Seventeen-Residue Walk-Through of a Minibinder Against a Bacterial Dehydratase(Please discard the title line above, which is wrong. The document starts here.)

Walking Through Mutations in a Minibinder Against a Bacterial Dehydratase

A binder for this site has to solve two problems at once. One part of the target surface is helical and mixes acidic and basic side chains with small greasy patches, so charges must meet their opposites while carbon-rich side chains find somewhere dry to sit. Beside it runs a strand whose backbone can pair with a strand from a partner, flanked by aromatic rings. The target is 4a-hydroxytetrahydrobiopterin dehydratase from Nitrosomonadaceae, an enzyme that helps recycle the tetrahydrobiopterin cofactor. Every structure and every outcome here is a model's computed opinion, not a laboratory measurement.

Target sequence: MDENAEQLWICKDHPPSLFRRFQFDGYNSLRIFLDRLADLSKETEYYPDISFGLNYANITVYASNEKVLSEDDKAFAQRVDELIDPT

Starting minibinder sequence: QSLKEDLQEIGLKFGKNAAEDLGYDEDDYDKVKIPIHFIDFDFEDEDLENYYYTLRIKPEKKGDGSFEINLYFIKTKLQ

In silico complex, binder last:
């Protein structure tokens, strides 16, 4: 069962950003995701906005130039997608 | 392990990573402070369904060359 099958990032305009909610089976899965996100943020030097409950995370990737989402912004979002499932 | 301890642990990881990105390495831990602020938290039994949490990272370089990496965990009621 893939609760994240509809994993489309939503484009927002105010400010330009990509938003996605990630669902987890429980806190342990969420906590592992946050650890991996910390590692990714260090590697890329980009720190997204993070909100979460005990079994979900809302990730916001802001346009780095504040006007338009770049290919680098989209690439970061795709790497965040890979943190939940390496396959 | 408690929710507070887990949030402190992950917050410190984000804070240490941010400090390294700003040019401090692991040997400079005495020169970097990473204060963790819990906004509107009550660590007794929490109602997951009505709240969400935000992590915000605010690095600040002090005039004496030291750093503070302010971590904010903000508890917000769902609307």
């Amino acid at each position: 069962m893939d609760e994240n099958a509809e994993q489309l990032w939503i484009c927002k305009d105010h400010p330009p950003s990509l938003f996605r909610r990630f669902q987890f089976d429980g806190y342990n899965s969420l906590r592992i995701f946050l650890d991996r996100l910390a590692d990714l943020s260090k590697e890329t030097e980009y720190y997204p906005d993070i909100s979460f409950g005990l079994n979900y995370a809302n990730i916001t990737v802001y346009a780095s130039n504040e006007k338009v989402l770049s290919e680098d912004d989209k690439a970061f979002a795709q790497r965040v997608d890979e943190l939940i499932d390496p396959t | 392990q408690s929710l507070k301890e887990d949030l402190q642990e992950i917050g410190l990881k984000f804070g240490k990573n941010a400090a390294e990105d700003l040019g401090y390495d692991e040997d400079d831990y005495d020169k970097v402070k990473i204060p963790i602020h819990f906004i509107d938290f009550d660590f007794e039994d929490e109602d997951l369904e009505n709240y969400y949490y935000t992590l915000r990272i605010k690095p600040e370089k002090k005039g004496d060359g030291s750093f503070e990496i302010n971590l904010y965990f903000i508890k917000t009621k769902l609307q």

In the starting design, the binder's first helix lies against the target's helical residues. Its Asp6 hydrogen-bonds to the target's Tyr27, Glu9 forms a salt bridge with Arg31, Ile10 rests on Arg31, Leu34 and Asp35, and Lys13 pairs with Asp35 and Asp39. Phe14 sits among Leu37, Ala38, Tyr47 and Ile50. The binder's second strand runs beside the target strand, with backbone hydrogen bonds from Tyr53 to the target's Phe52 and from Leu55 to Ile50. Each design below changes the running best, which at first is this starting design.

The first design combines Glu9Asn, on the first helix, with Tyr52Leu, on the second strand. It ranks about level with the running best, which stays as it was. Glu9 had a salt bridge with the target's Arg31; the shorter, neutral Asn9 hardly reaches it. Tyr52 lay on the target's Ser51, whereas Leu52 touches Ser51, Phe52 and Tyr56. The added greasy contact may offset the lost charge pair, though the two mutations cannot be separated.

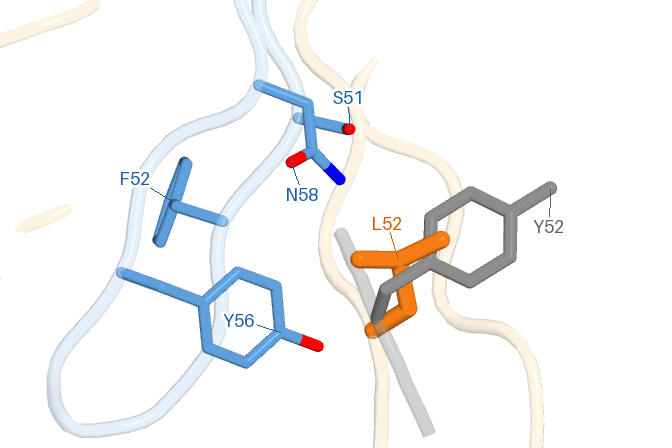
Close-up of Tyr52Leu, with the old side chain in gray, the new one in orange and target residues including Ser51, Phe52 and Tyr56 in blue. In every panel, a dashed line is a polar contact in that particular model; the text follows the consensus of the predictions, so the two can differ.

Next comes Leu7Ile, a single mutation on the first helix. Predicted affinity is essentially unchanged, and the running best is kept. Leu7 sits against the target's Phe52, and Ile7 does the same. The two side chains are equally greasy and have the same number of carbons, which probably explains the small effect. Nearby contacts shift a little: Leu48 gains Tyr27 and Gly53, while the binder's Phe73 loses Phe52.

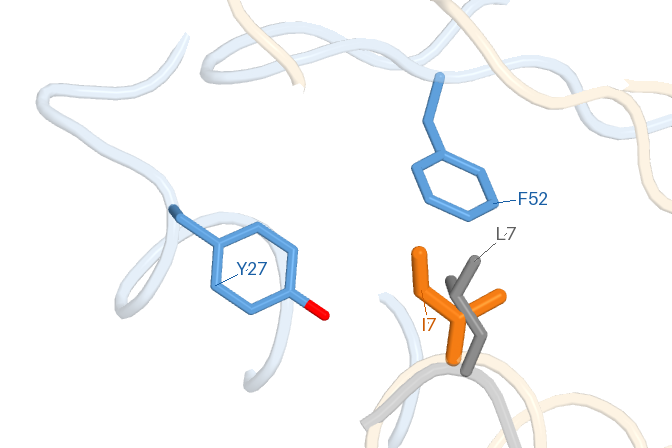
Close-up of Leu7Ile near the target's Tyr27 and Phe52.

Glu9Arg and Asn17Leu, both on the first helix, are made together. The design ranks far lower and is set aside. Arg9 now faces the target's Arg31, a like charge, although it finds a salt bridge with Asp35. Asn17 had used its side chain to hydrogen-bond to the backbone of Ala38, and its own backbone to bond to Tyr47. Leu17 loses both bonds while touching Ser41, Lys42 and Tyr47. A likely factor is that leucine has no polar group to replace asparagine's, but Arg9 may share the blame.

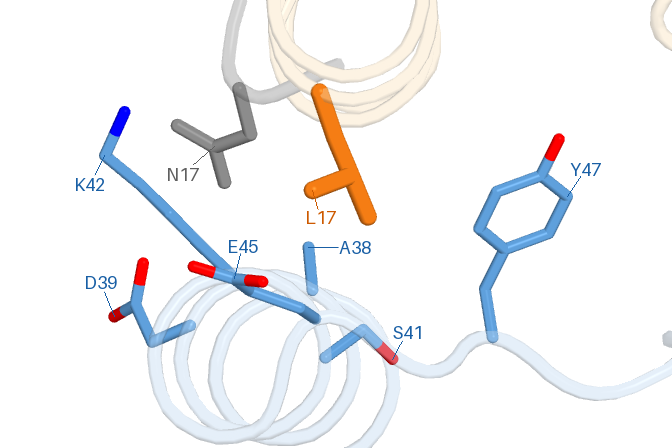
Close-up of Asn17Leu beside target residues including Ala38, Lys42 and Tyr47.

The following design carries Ile10Leu on the helix and Leu55Gln on the second strand. It underperforms the running best in silico, so neither mutation is carried forward. Leu10 still covers the target's Arg31 and Leu34 but leaves Asp35. Gln55 barely touches Asp49 and Ile50, and the backbone bond to Ile50 is gone. Glu9 also loses its salt bridge with Arg31. The lost strand pairing may matter, but the change at position 10 is tangled up with it.

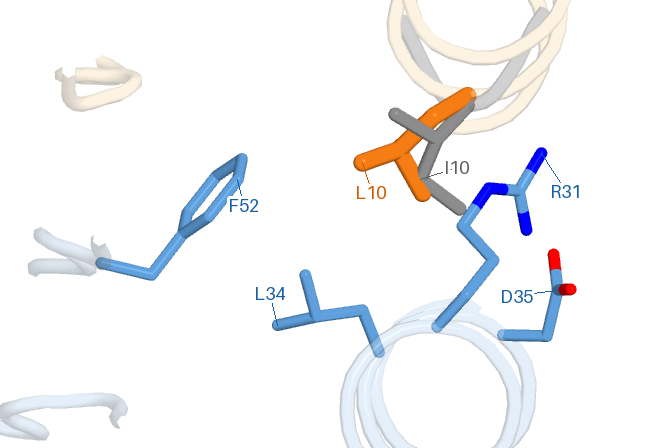
Close-up of Ile10Leu near the target's Arg31, Leu34, Asp35 and Phe52.

Lys61Glu changes one residue on the second strand, away from the target. The design ranks higher and becomes the running best. Neither Lys61 nor Glu61 has a steady contact with the target, even though the charge is reversed. The one recorded gain is Asn17 resting on Tyr47. The contacts do not explain the improvement.

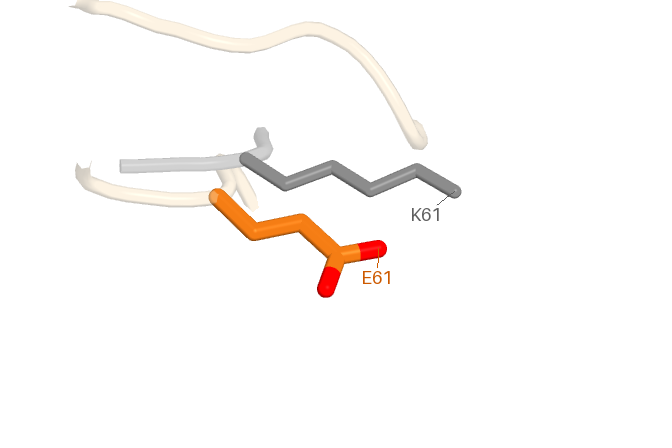
Close-up of Lys61Glu, with no target residue close enough to be drawn.

Glu9Lys and Glu20Gln remove two acidic groups from the first helix. Computed binding goes down, and the running best remains in place. Glu9 had paired with the target's Arg31, which Lys9 barely touches. Glu20 had a salt bridge with Lys42; Gln20 still hydrogen-bonds to Lys42 and lies against it, but without the opposite charge. Losing negative charge opposite basic residues is a reasonable explanation for the pair, not for either mutation alone.

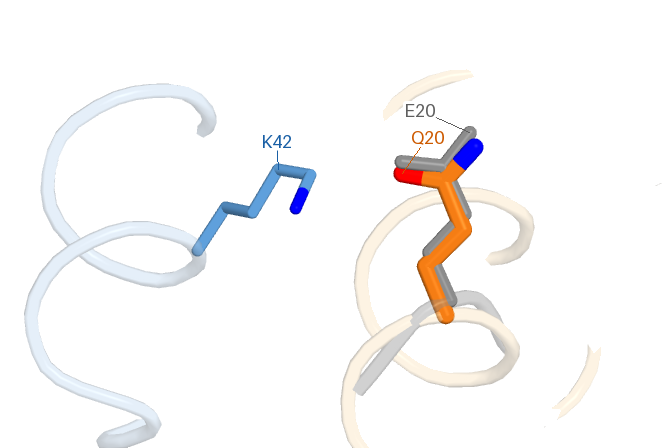
Close-up of Glu20Gln beside the target's Lys42.

Glu9Gln is now paired with Tyr52Val. The modelled interface deteriorates, and the design is not kept. Gln9 replaces the salt bridge to the target's Arg31 with a hydrogen bond. Val52 only grazes Ser51, Phe52 and Tyr56, whereas Tyr52 had settled on Ser51. Valine is smaller than either tyrosine or the leucine tried earlier, so reduced reach may contribute.

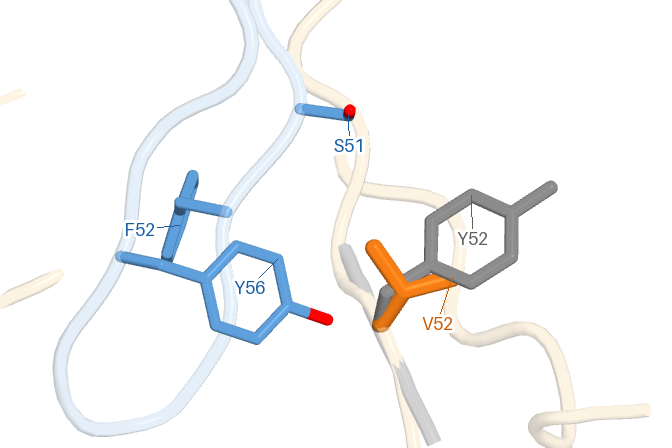
Close-up of Tyr52Val near the target's Ser51, Phe52 and Tyr56.

Phe14Trp, on the helix, comes with Leu48Ile, in a loop. This design ranks lower, leaving the running best unchanged. Trp14 keeps the contacts of Phe14 with the target's Leu37, Ala38, Tyr47 and Ile50 and adds Ser41. Ile48 stays on Leu54. Elsewhere, Asp6 loses its salt bridge with Arg31 and Ala18 loses its backbone bond to Tyr47. The bulkier tryptophan may disturb its surroundings, though the partner mutation prevents a firm conclusion.

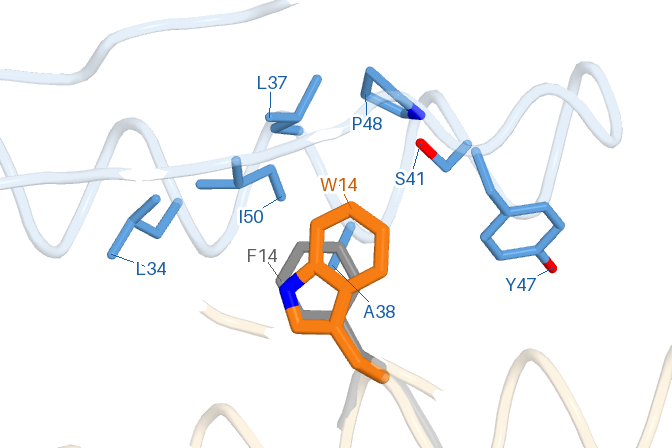
Close-up of Phe14Trp among target residues including Leu37, Ala38, Ser41, Tyr47 and Ile50.

Glu9Lys returns, this time with Arg56Ala on the second strand. Predicted affinity is far lower, and both mutations are dropped. Lys9 has no steady contact, so the salt bridge with the target's Arg31 disappears. Ala56 cannot replace the salt bridge that Arg56 made with Asp49, because its side chain is short and uncharged. Lys13 also loses its bond to the backbone of Asp35. Losing two charge pairs together fits the large drop.

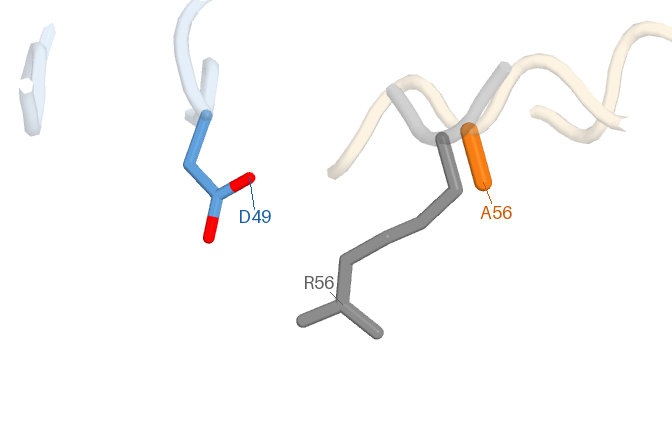
Close-up of Arg56Ala near the target's Asp49.

Ala18Leu, on the first helix, is joined by Asp27Glu, in a loop. The design outperforms its predecessor in silico and becomes the running best. Residue 18 keeps its backbone hydrogen bond to the target's Tyr47, and its side chain still rests there. Leucine offers a larger greasy surface to that ring, which may help. Residue 27 has no steady target contact before or after and keeps its negative charge. Leu48 gains Tyr27, while Ile57 loses Tyr47. The pair shares the credit.

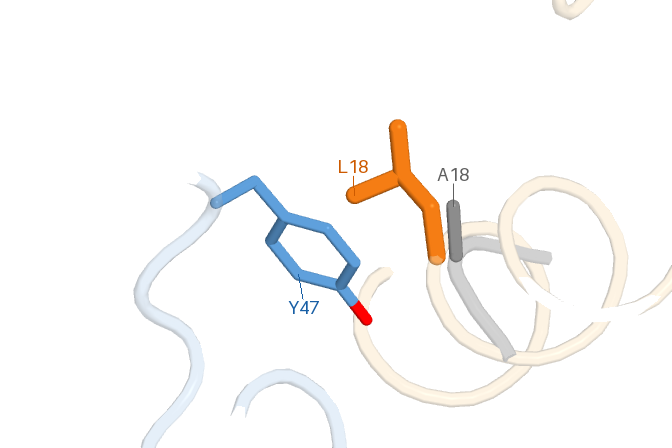
Close-up of Ala18Leu against the target's Tyr47.

Ile10Ala and Thr54Gly both trim side chains, one on the helix and one on the second strand. The design ranks far lower, and the running best stands. Ile10 covered the target's Arg31, Leu34 and Asp35; Ala10 keeps only Arg31. Residue 54 barely touches Ile50 and Ser51 in either form. The small alanine probably leaves greasy surface uncovered, although glycine's effect is not isolated.

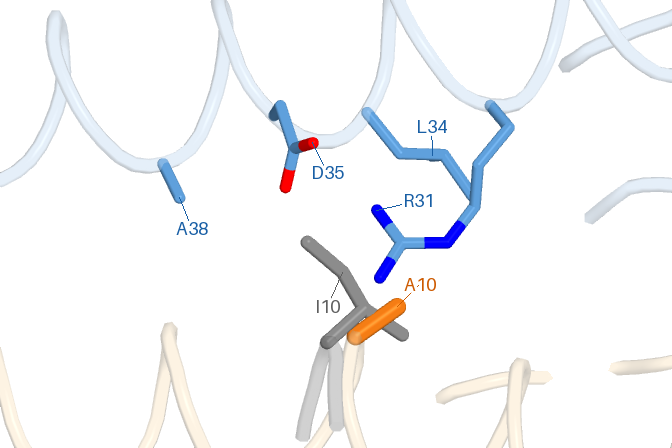
Close-up of Ile10Ala near the target's Arg31, Leu34, Asp35 and Ala38.

Asp6Pro and Ile10Val are both on the first helix. Computed binding falls a long way, and neither mutation is retained. Asp6 had a hydrogen bond to the target's Tyr27 and a salt bridge with Arg31; Pro6 barely touches either residue. Val10 keeps Arg31 and Leu34 but loses Asp35. Leu3 and Leu48 also come away from Tyr27. Proline's lack of a charged group is a plausible cause, with Val10 possibly adding to it.

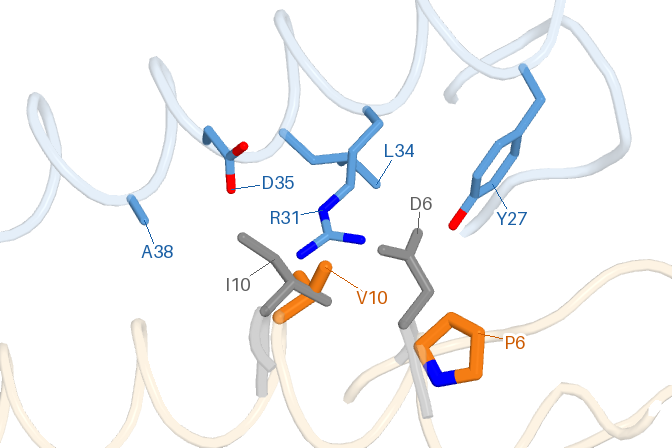
Close-up of Asp6Pro and Ile10Val near target residues including Tyr27, Arg31, Leu34 and Asp35.

Leu18Met and Asp21Tyr are neighbours on the same helix. Together they rank lower than the running best, which is unchanged. Met18 preserves both the backbone bond and the side-chain contact with the target's Tyr47. Tyr21 still touches Glu45 and removes a like charge near it, but loses the salt bridge with Lys42 and the hydrogen bond to Tyr47. Those polar losses may outweigh the relief from Glu45.

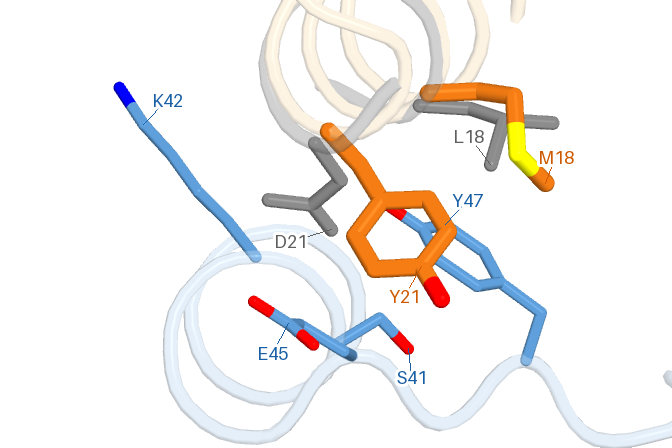
Close-up of Leu18Met and Asp21Tyr near the target's Ser41, Lys42, Glu45 and Tyr47.

Ile10Tyr is combined with Leu48Gln. The modelled interface becomes much worse, so the design is rejected. Tyr10 keeps the target's Arg31, Leu34 and Asp35, adds Ala38 and gains a hydrogen bond to the backbone of Leu34. Yet Glu9 loses its salt bridge with Arg31, and Phe14 loses Leu37 and Ala38. Gln48 stays on Leu54 but leaves Tyr27. The larger aromatic side chain may displace its neighbours, so more contacts at one position need not mean a better interface.

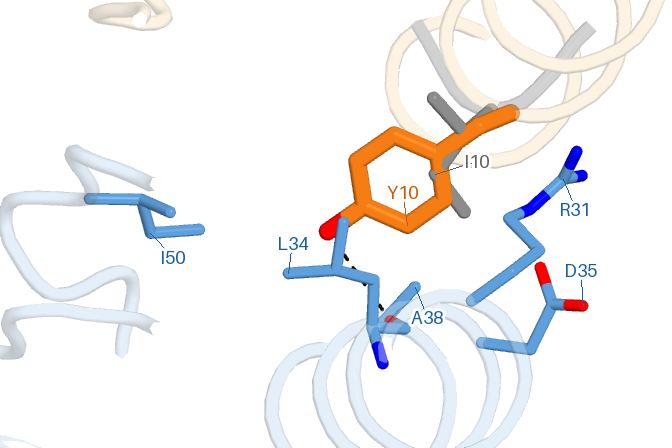
Close-up of Ile10Tyr near target residues including Arg31, Leu34, Asp35 and Ala38.

Leu48Arg, in the loop, accompanies Lys77Arg on the third strand. The design ranks higher, and both mutations are carried forward. Leu48 had rested on the target's Tyr27 and Leu54, whereas Arg48 barely touches them. Leu3 also loses Tyr27. Residue 77 has no steady target contact and remains positively charged. Since the listed contacts shrink, they do not account for the gain.

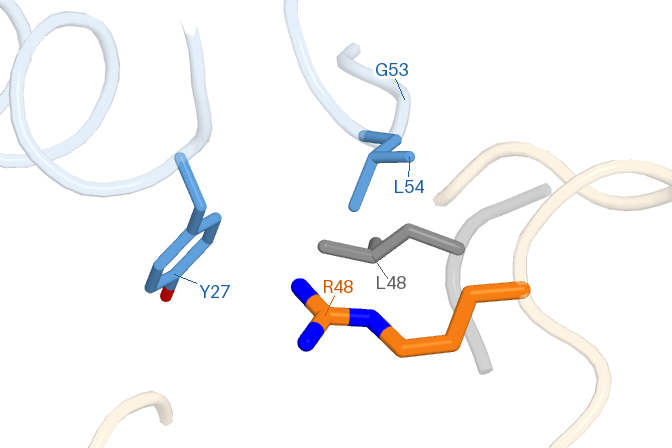
Close-up of Leu48Arg near the target's Tyr27, Gly53 and Leu54.

Pro35Asn, in a loop, and His37Pro, on the first strand, lie away from the target. Predicted affinity is lower, and the running best is retained. Neither position has a steady target contact before or after, and Leu55 even gains one with Ile50. Moving a rigid proline may affect the binder's own fold, but the contacts cannot show this.

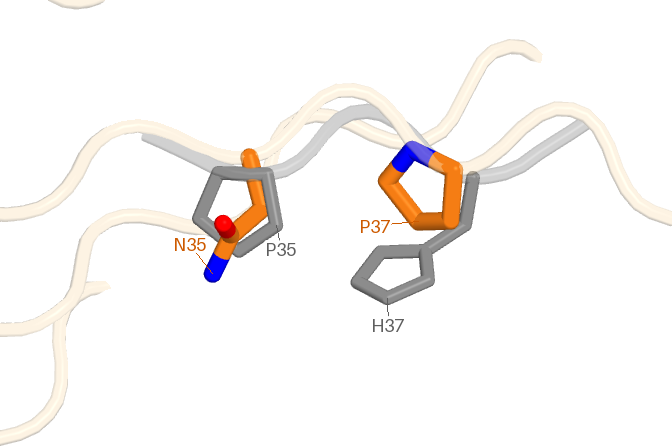
Close-up of Pro35Asn and His37Pro, with no target residue close enough to be drawn.

Arg48Glu reverses the charge in the loop, alongside Phe67Leu on the third strand. Computed binding goes up, and this design becomes the running best. Glu48 lies on the target's Leu54, which Arg48 barely touched, and Leu3 regains Tyr27. Against that, Asp21 loses its salt bridge with Lys42. Residue 67 has no steady target contact in either form. The contacts are mixed and leave the source of the gain unclear.

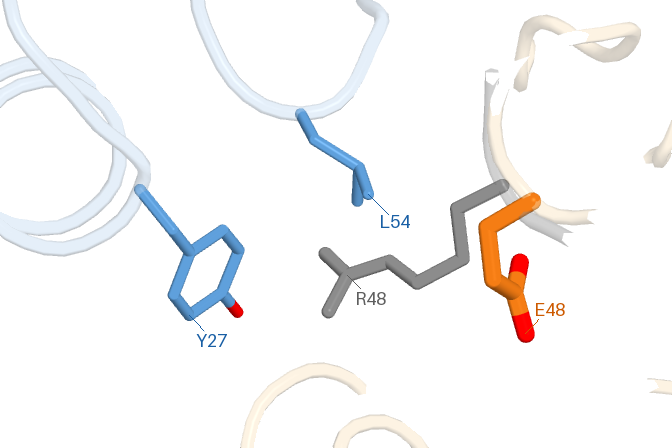
Close-up of Arg48Glu near the target's Tyr27 and Leu54.

This last design is the best overall and ranks far higher than the starting one. It carries Ala18Leu, Asp27Glu, Leu48Glu, Lys61Glu, Phe67Leu and Lys77Arg relative to the start, and the model is confident in its predicted interface.

Best design sequence: QSLKEDLQEIGLKFGKNLAEDLGYDEEDYDKVKIPIHFIDFDFEDEDEENYYYTLRIKPEEKGDGSLEINLYFIKTRLQ

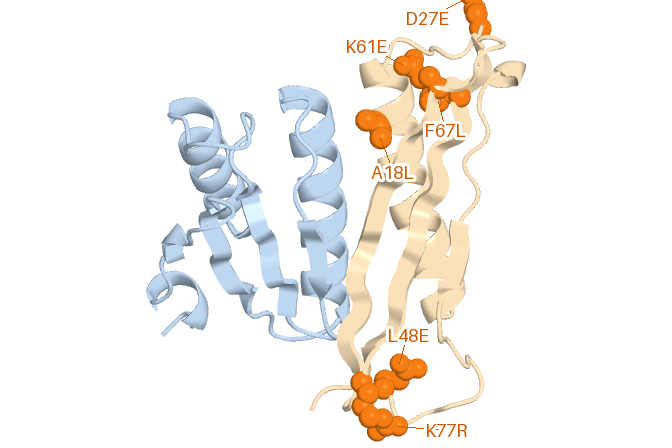
The whole final complex, with the target in pale blue, the binder in pale orange and the side chains that differ from the start as orange spheres.

What the predictions favor is a first helix that matches the target's charges and fills its greasy patches. Asp6 suits Tyr27 and Arg31, and its one replacement, proline, came with a large drop. An acidic residue at position 9 suits Arg31: lysine, arginine and glutamine all appeared in lower-ranked designs, although asparagine with Tyr52Leu made little difference. Lys13, never mutated, pairs with Asp35 and Asp39. Position 17 favors a polar side chain that can reach the backbone of Ala38, and position 20 an acid facing Lys42. Asp21 appears useful for Tyr47 despite its closeness to Glu45. Most of this evidence comes from paired mutations, so it remains tentative.

For the greasy contacts, isoleucine is the best choice seen at position 10. Leucine, valine, alanine and tyrosine all ranked lower, each with a partner mutation. Phe14 seems preferable to tryptophan, position 7 accepts leucine or isoleucine, and leucine at position 18 suits Tyr47. On the second strand, the predictions favor keeping the backbone pairing with Phe52 and Ile50, and Arg56 opposite Asp49. Position 52 seems to tolerate leucine better than valine. Position 48 is more open, since arginine and then glutamate both appeared in improved designs.

The things to avoid are like charges facing Arg31, small side chains at position 10, and the loss of charge pairs at both ends of the interface. Residues that never touch the target still deserve attention: Lys61Glu alone raised the ranking, for reasons the contacts do not reveal.